# Editing an antibody Fv against a Eubacterium DUF2624 protein

The surface this antibody covers on its target, a DUF2624 domain-containing protein from Eubacterium, is built from helices and their adjoining loops. Two neighboring glutamates sit beside a patch of hydrophobic side chains, so the binder meets charge and nonpolar surface close together.

Target sequence: MENNIDDILKDKAFDCMDDKNKQELKELCIKMQGKSVEEALPFLMSYSGRLKNSKCTKSEKQAIIKILLSQLNDNERKQIMKFLKIMGM

Starting Fv: VH: QVQLQQSGSEMARPGASVKLPCKASGDFLTYSGIHWVKQRHGHGPEWIGNIIPVVLLINYAEKFKNKVTLTVDRSSRTVYMHLSRLTSEDSAVYYCTRRDFPRGKDYWGQGTSLTVSS VL: DILMTQTPLSLPVSLGDQASISCRSSQNLDDSNRIPSLEWYLQRPGQSPKLLIYKVSNRASGVPDRFSGSGSGTDFTLKISRVEAEDLGIYYCFQRSRNPSTFGGGTKLEIK

Predicted starting complex, target first:
């Protein structure tokens, strides 16, 4: 799990993030692993608020959010991902 | 501080509908779901369903899906539980409740006592 | 639906006693290799329920350490190491691991 996230964060799409922000994302991914949507939402919404004010592009922000959502269980993840598509995320 | 405010008592006739409010203090509706629980006198509680307003996810227990509709009015920070086609079996106390998962804490409304009688 | 069976239905105790309440689910709650969302609530007379334990063994904020939860699979236990007067009421187990979420039938903790 940690190895997969480390490899993902090497992608150029995440170059908008410094090492501190990448470490925070890793820690949040760990906290979200296996949680329901309801359990994860406080962490996700707090992080998305900080991400809104970052220098990342819309495309980069979407990639970051999708990584966070991928940590949820499969059933809950599918529900929230369908909702985000409807909202254009 | 009162986190979830419910009406104390509601009365209705059989066949009618009722709309039970659960008003939240603060903006916790951004971060958590509201669950509804039915408790008939002398019985244990039953989970009815939940609504997660920020992502508009709604789940119902099968036994309630044709009886109950959950809605939210974000401007008033109020979740509503609509009960339709009321019978005496719907007479109960109805609680709304939410979890604060980061703090490991829950909040319950005081409950609404619904009486359905002719 | 998952049936949650609590035993005993009534548990008379003296203050200071240890108490143990059992909850059994009709299906295994660990089928996703995750810690079950198995919870314990106390409902005192005239009050709404209050969370004591979540995810089997974690105490909710402000809950005294005399309360502990354990178990896995289908069998779960709430223990109170030394019963206080404020602990009296009806205890419910609750699972939110499977839809619909279901409560146990309750265990009344009372002074004998």
């Amino acid at each position: 799990m940690e190895n997969n996230i480390d490899d993902i964060l090497k992608d150029k799409a995440f170059d908008c993030m410094d090492d501190k922000n990448k470490q925070e994302l890793k820690e949040l991914c760990i906290k979200m692993q296996g949680k329901s949507v309801e359990e994860a939402l406080p962490f996700l919404m707090s992080y998305s608020g900080r991400l809104k004010n970052s220098k990342c592009t819309k495309s980069e922000k979407q990639a970051i959010i999708k990584i966070l959502l991928s940590q949820l269980n499969d059933n809950e993840r599918k529900q929230i991902m369908k909702f985000l598509k409807i909202m254009g995320m | 501080q009162v986190q979830l405010q419910q009406s104390g008592s509601e009365m209705a006739r059989p066949g009618a509908s009722v709309k039970l409010p659960c008003k939240a203090s603060g903006d916790f509706l951004t971060y958590s779901g509201i669950h509804w629980v039915k408790q008939r006198h002398g019985h244990g509680p039953e989970w009815i369903g939940n609504i997660i307003p920020v992502v508009l996810l709604i789940n119902y227990a099968e036994k309630f899906k044709n009886k109950v509709t959950l809605t939210v009015d974000r401007s008033s920070r109020t979740v509503y539980m609509h009960l339709s086609r009321l019978t005496s079996e719907d007479s109960a106390v109805y609680y709304c409740t939410r979890r604060d998962f980061p703090r490991g804490k829950d909040y319950w409304g005081q409950g609404t006592s619904l009486t359905v009688s002719s | 639906d998952i049936l949650m069976t609590q035993t005993p239905l009534s548990l008379p105790v003296s203050l200071g006693d240890q108490a143990s309440i059992s909850c059994r689910s009709s299906q295994n709650l660990d089928d996703s290799n995750r810690i079950p969302s198995l919870e314990w609530y106390l409902q005192r007379p005239g009050q709404s329920p209050k969370l004591l334990i979540y995810k089997v063994s974690n105490r909710a904020s402000g809950v005294p350490d005399r309360f502990s939860g354990s178990g896995s699979g289908t069998d779960f236990t709430l223990k109170i190491s030394r019963v206080e007067a404020e602990d009296l009421g009806i205890y419910y187990c609750f699972q939110r691991s499977r839809n619909p979420s279901t409560f146990g039938g309750g265990t009344k903790l009372e002074i004998k």

Binder residues are marked HC (heavy chain) or LC (light chain), and numbering is sequential along each chain. All structures and outcomes here are computed predictions, and no binding has been measured.

At the start, target E38 is ringed by a hydrogen bond from HC H35, a salt bridge from LC R96, and the side chains of HC I52 and HC F101. Target E39 pairs with LC K55. On the hydrophobic patch, HC Y31 covers target P42 and M45, while the second HC loop reaches target L41, I80 and F83. Each variant is made from, and compared with, the best design so far.

## HC V54K + LC D31L

With HC V54K + LC D31L, predicted affinity rises. HC V54 rests against target L41, whereas the lysine has no lasting partner. LC 31 goes from no steady contact to brushing target N73.

The pose also shifts: HC Y31 reaches target L41, and LC R34 hydrogen-bonds to the backbone of target S70 and Q71. These gains may outweigh the packing lost at HC V55, HC L57 and HC P102. Both edits are carried forward.

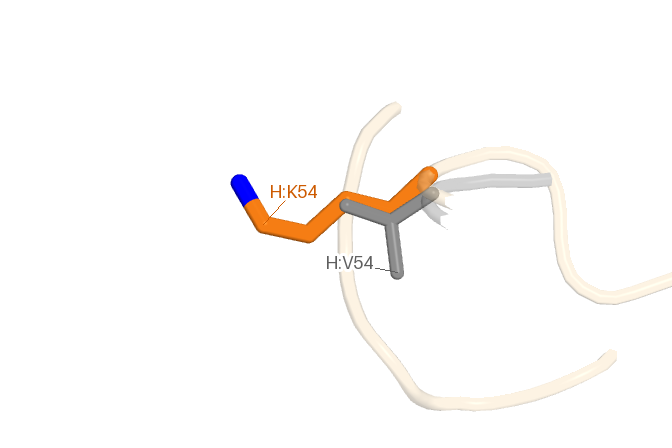
HC V54K, with the old binder laid onto the new pose, the old side chain gray and the new one orange; target residues, blue in other close-ups, are too distant to draw. In every panel, a dashed line is a polar contact in that particular model; the text goes by what most predictions agree on, which may be fewer bonds.

## HC G33P + HC V55I

HC G33P + HC V55I is expected to be a much weaker binder, and it cannot be placed reliably on the target. Before editing, the HC G33 backbone hydrogen-bonds to target E38 and HC V55 touches target F83. Proline has no amide hydrogen to donate, which could break that bond, although the larger isoleucine may also contribute.

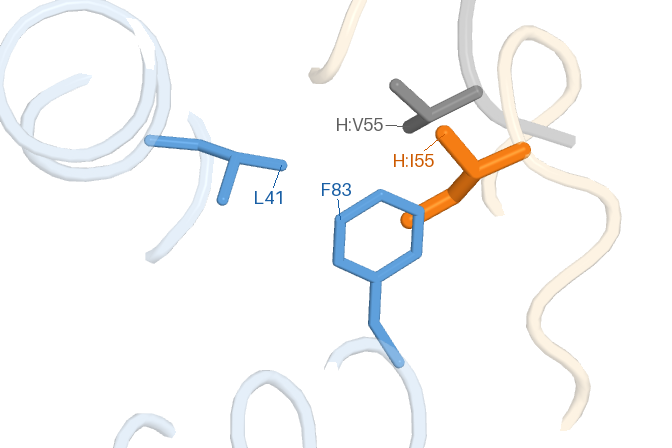
HC V55I beside target L41 and F83.

## HC V55M + HC F101N

Predicted binding is greatly reduced by HC V55M + HC F101N, and the pose becomes uncertain. The HC F101 ring lies across target E38 and E39, a surface that asparagine would cover poorly. Methionine also changes the shape presented to target F83. Either edit could be responsible.

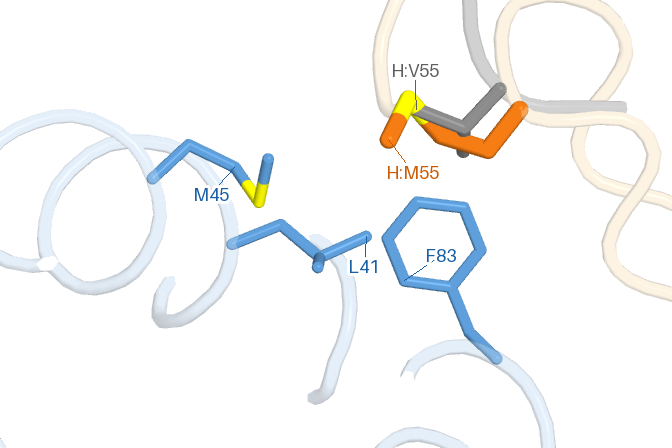
HC V55M with target L41, M45 and F83.

## HC P53T + HC K54Q + HC P102D

Predicted affinity falls sharply with HC P53T + HC K54Q + HC P102D. No dependable pose emerges, yet none of the replaced residues has a steady target contact, so contacts do not explain the loss. Removing two prolines may loosen the loops, and aspartate may be unwelcome near an acidic surface.

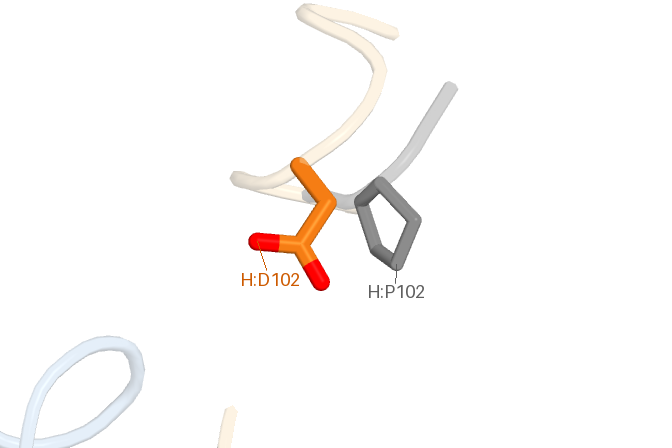
HC P102D, with the variant laid onto the earlier pose and no target residue near enough to draw.

## HC L57A + LC S97N

HC L57A + LC S97N greatly reduces predicted binding and leaves the placement in doubt. Both original residues make only glancing contacts, HC L57 with target V37, L41, Q79 and F83, and LC S97 with target N73 and E76. Alanine may leave a gap over the hydrophobic patch, though its effect is not isolated.

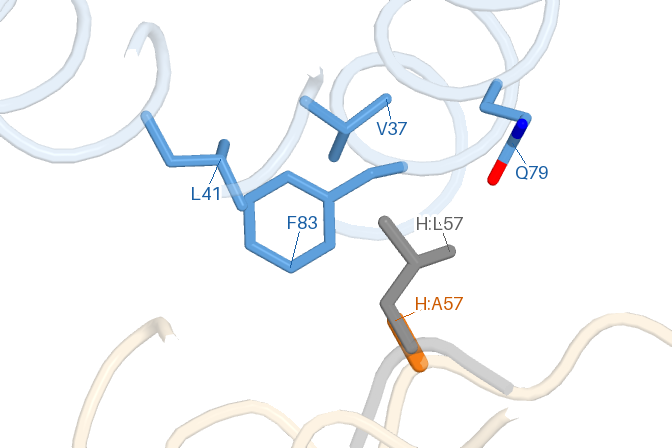
HC L57A facing target V37, L41, Q79 and F83.

## HC Y31F + LC S97I

A weaker binder is expected from HC Y31F + LC S97I. Phenylalanine keeps the packing against target L41, P42 and M45, and isoleucine grazes target N73 and E76 as serine does. The visible loss lies elsewhere: LC R34 gives up its bond to the target S70 backbone and its packing against target Q71 and L72. Edits can preserve their own contacts while disturbing others.

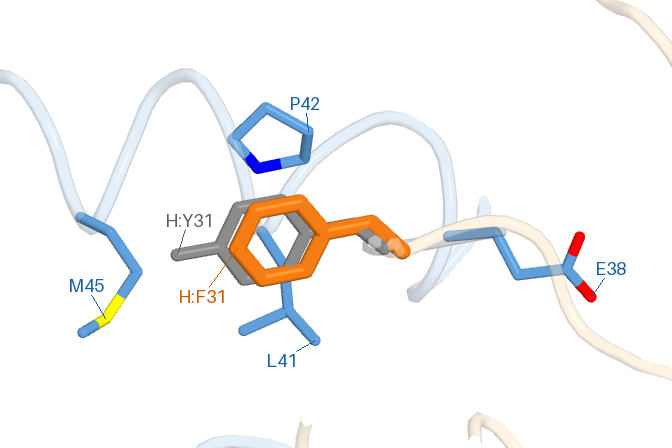
HC Y31F with target E38, L41, P42 and M45.

## HC L57M + LC S37N

Predicted binding is improved by HC L57M + LC S37N. Where leucine only skims the surface, HC M57 settles against target V37, L41 and F83. Its longer, unbranched chain plausibly fits this patch better. LC N37 adds a faint contact with target S36, where serine has no steady partner. Both edits are kept.

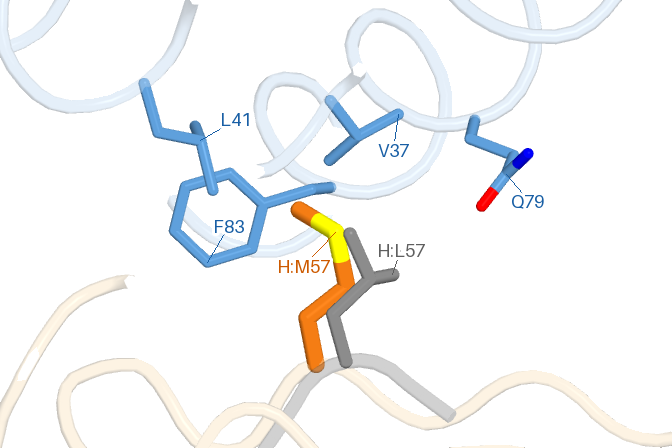
HC L57M among target V37, L41, Q79 and F83.

## HC Y31N + HC K105M

With HC Y31N + HC K105M, predicted affinity falls steeply, and the complex has no trustworthy arrangement. HC K105 makes no steady target contact, whereas HC Y31 spans target L41, P42 and M45. Losing the ring is the more direct explanation, but an indirect effect of the methionine remains possible.

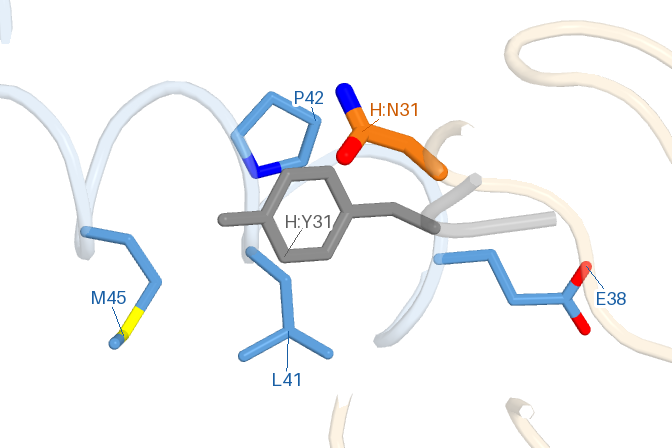
HC Y31N, with the variant laid onto the earlier pose, near target E38, L41, P42 and M45.

## HC G33T + HC I52L

HC G33T + HC I52L is expected to bind far more weakly, with no reliable pose. Both edits touch the enclosure around target E38, where HC G33 supplies a backbone hydrogen bond and HC I52 supplies packing. There may be little room for an added side chain or different branching.

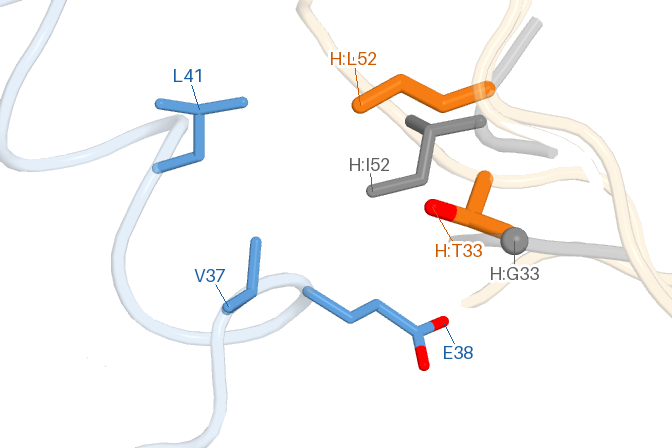
HC G33T + HC I52L around target V37, E38 and L41.

## HC Y31W + HC H35A

Predicted binding is reduced with HC Y31W + HC H35A. Tryptophan retains the tyrosine's three hydrophobic partners. Alanine cannot make the HC H35 hydrogen bond to target E38, and the HC G33 bond disappears too. New hydrogen bonds from HC N50 to target E38 and LC N37 to target E76, plus HC M57 packing against target Q79, apparently do not compensate.

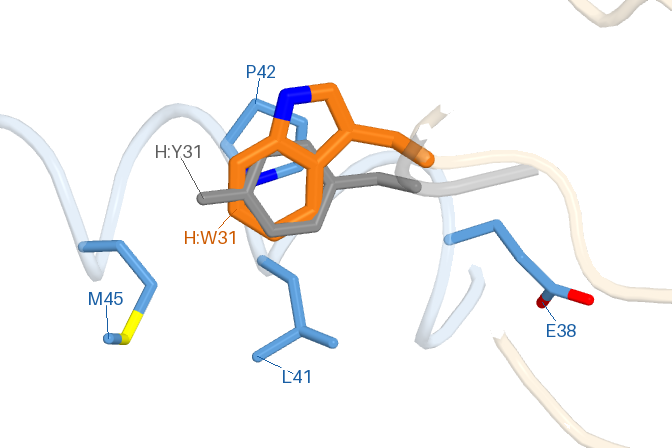
HC Y31W beside target E38, L41, P42 and M45.

## HC Y31G + HC V55Y + HC F101H

HC Y31G + HC V55Y + HC F101H brings a large fall in predicted affinity and an unresolved pose. Three packing sites change together: the ring over target L41, P42 and M45 vanishes, the residue at target F83 grows, and the cover over target E38 and E39 becomes more polar. Their effects cannot be separated.

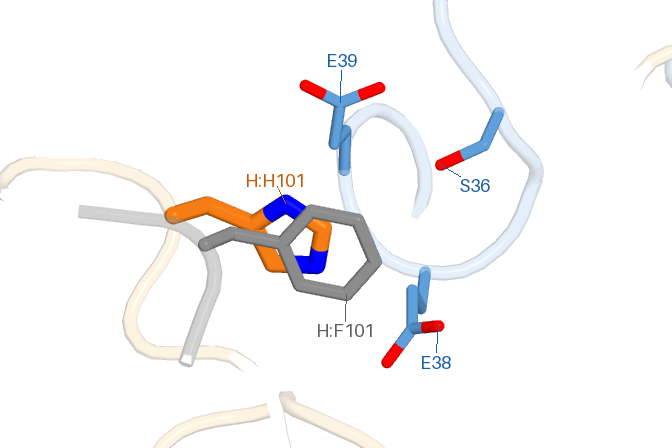
HC F101H with target S36, E38 and E39.

## HC G104I + LC R34G

HC G104I + LC R34G is expected to be a stronger binder. Removing LC R34 sacrifices its contacts with target G34, S70 and Q71, and the glycine merely brushes target N73. However, neighboring LC N33 now hydrogen-bonds to the target L72 backbone and, through its own backbone, to target N73. Glycine's flexibility may let the loop settle differently.

HC M57 trades target L41 for Q79, while LC K55 loses both its salt bridge to target E39 and a potentially repulsive approach to target K35. HC 104 has no steady contact before or after. Both edits are carried forward.

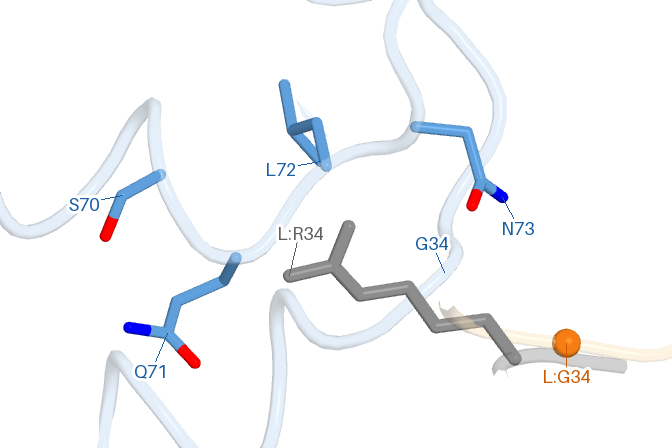
LC R34G with target G34, S70, Q71, L72 and N73.

## HC S32R + LC N37S + LC R98H

Predicted affinity rises with HC S32R + LC N37S + LC R98H. The edited residues explain little: HC 32 still grazes target E38, LC 98 still grazes target N75, and restoring serine at LC 37 removes a light touch on target E76. The gain may come from a new hydrogen bond between the LC S97 backbone and target N75. All three edits are kept.

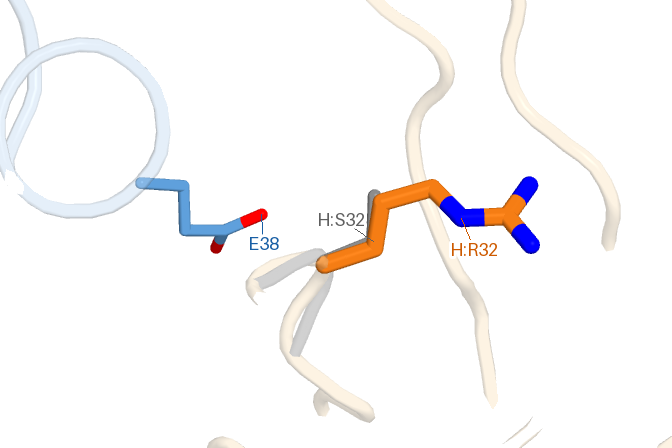
HC S32R next to target E38.

## HC Y31W + HC M57L + LC N99S

A much weaker binder is expected from HC Y31W + HC M57L + LC N99S. HC M57 contacts target V37, Q79, I80 and F83, but leucine retains only F83, again suggesting that reach matters. Tryptophan keeps the tyrosine's partners. LC S99 sits more closely against target N75 and LC N33 gains contacts with target S70 and Q71, but the LC S97 backbone bond is lost.

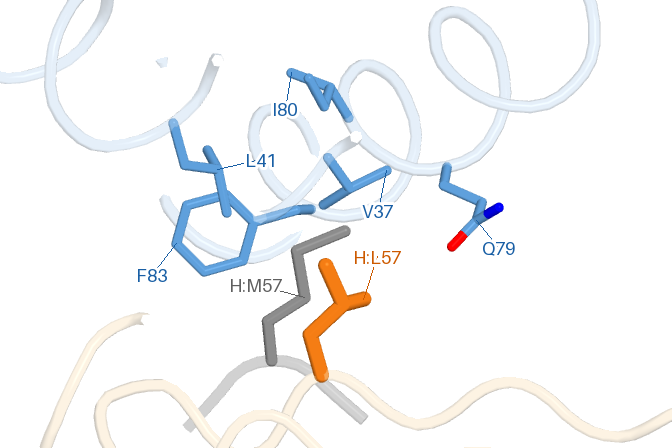
HC M57L with target V37, L41, Q79, I80 and F83.

## HC V55Y + LC S97Q

HC V55Y + LC S97Q sharply reduces predicted binding. Tyrosine adds target M45 to the valine's contact with target F83. Glutamine, however, only skims the target, and two backbone hydrogen bonds disappear: LC 97 to target N75 and LC N33 to target N73. Extra packing seems a poor exchange for these bonds.

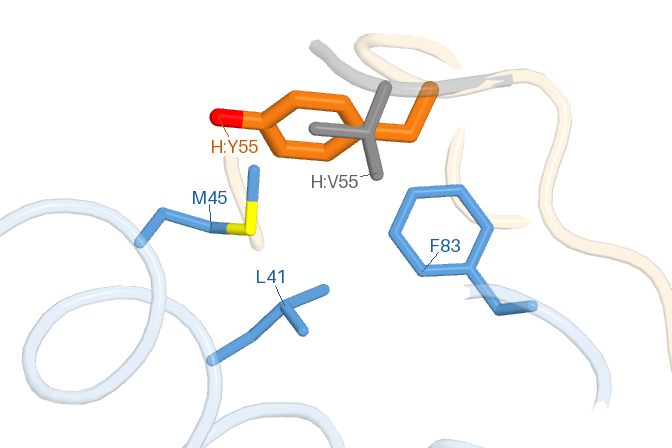
HC V55Y facing target L41, M45 and F83.

## HC Y31N + LC H98R

Predicted affinity falls a long way with HC Y31N + LC H98R. Asparagine reaches target L41 and P42 but misses M45, while LC 98 still brushes target N75. Hydrogen bonds from HC N59 to target Q79 and LC N33 to target N73 also go. These losses appear to outweigh a restored LC K55 salt bridge and new HC I52 packing against target L41.

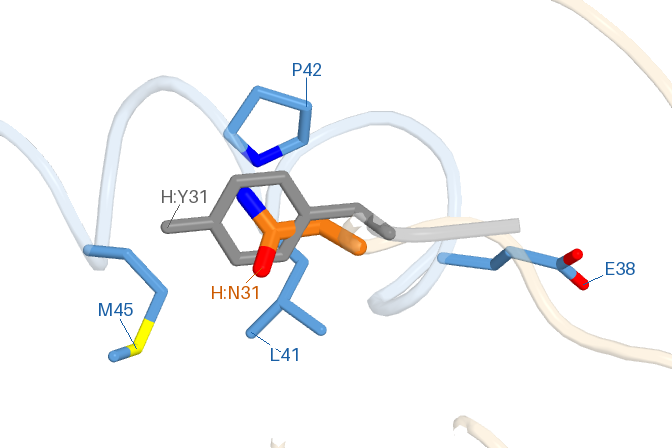
HC Y31N with target E38, L41, P42 and M45.

## HC Y31K + LC L31S

With HC Y31K + LC L31S, predicted binding is greatly reduced. Lysine keeps none of the tyrosine's packing, consistent with a charged side chain suiting this patch poorly. LC S31 retains the leucine's contact with target N73 and adds a hydrogen bond, but the backbones of LC N33 and LC S97 lose their bonds to target N73 and N75.

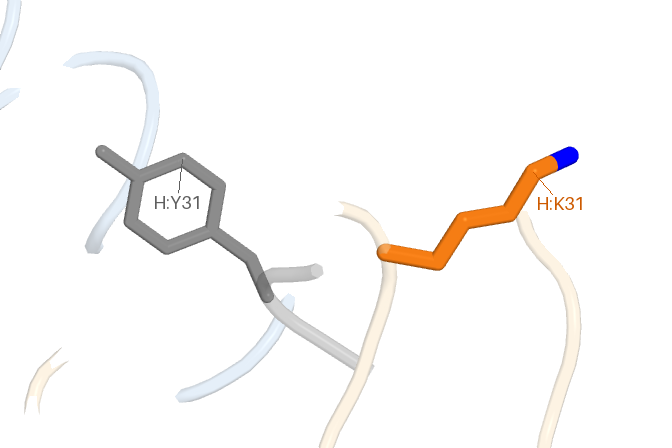
HC Y31K, with the old binder laid onto the new pose and no target residue close enough to draw.

## HC G33D + HC N50K

HC G33D + HC N50K is expected to be a far weaker binder, and its placement is uncertain. Aspartate puts negative charge where the glycine backbone bonds to target E38, inviting repulsion and crowding. Lysine might complement the glutamate, but may be too long for a site where HC N50 already grazes it.

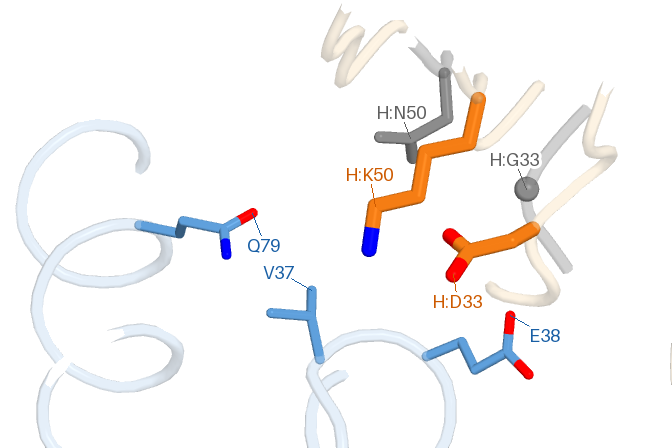
HC G33D + HC N50K with target V37, E38 and Q79.

## The final design

The best design overall is the one produced by HC S32R + LC N37S + LC R98H, and it is expected to be a much stronger binder than the starting Fv. Its net edits are HC S32R + HC V54K + HC L57M + HC G104I + LC D31L + LC R34G + LC R98H, with LC 37 back at its original serine.

Final Fv: VH: QVQLQQSGSEMARPGASVKLPCKASGDFLTYRGIHWVKQRHGHGPEWIGNIIPKVLMINYAEKFKNKVTLTVDRSSRTVYMHLSRLTSEDSAVYYCTRRDFPRIKDYWGQGTSLTVSS VL: DILMTQTPLSLPVSLGDQASISCRSSQNLDLSNGIPSLEWYLQRPGQSPKLLIYKVSNRASGVPDRFSGSGSGTDFTLKISRVEAEDLGIYYCFQRSHNPSTFGGGTKLEIK

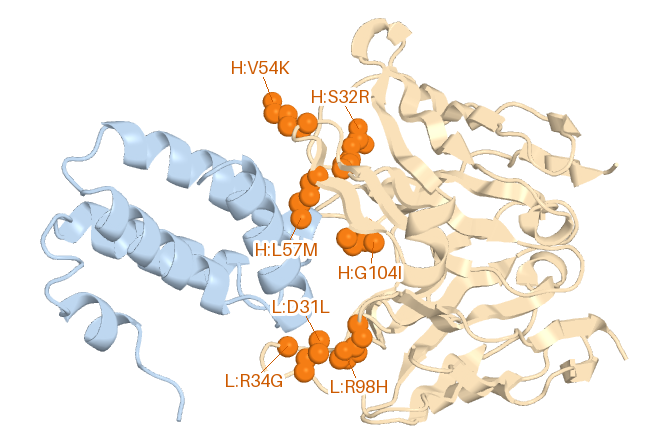
The whole final complex, with the target pale blue, the binder pale orange and side chains that differ from the start as orange spheres.

## What this target wants from a binder

Every variant combines edits, so preferences at single positions are inferences. The predictions favor a close enclosure around target E38: glycine at HC 33 and histidine at HC 35 for hydrogen bonding, with HC I52 and HC F101 providing nonpolar walls.

Over the hydrophobic patch, they favor tyrosine at HC 31 across target L41, P42 and M45, compact valine at HC 55 against target F83, and long, flexible methionine at HC 57 reaching target V37, Q79, I80 and F83. Polar HC N59 adds a hydrogen bond to target Q79.

Along target L72 to N75, they favor LC L31 for packing, glycine at LC 34, and hydrogen bonds from LC N33 and the backbone of a small serine at LC 97.

The predictions argue against replacing HC Y31, adding a side chain at HC 33, shortening HC 57, or enlarging HC 55 or LC 97. They also caution against judging an edit by its own contacts alone, since a local gain can come with lost hydrogen bonds in another loop.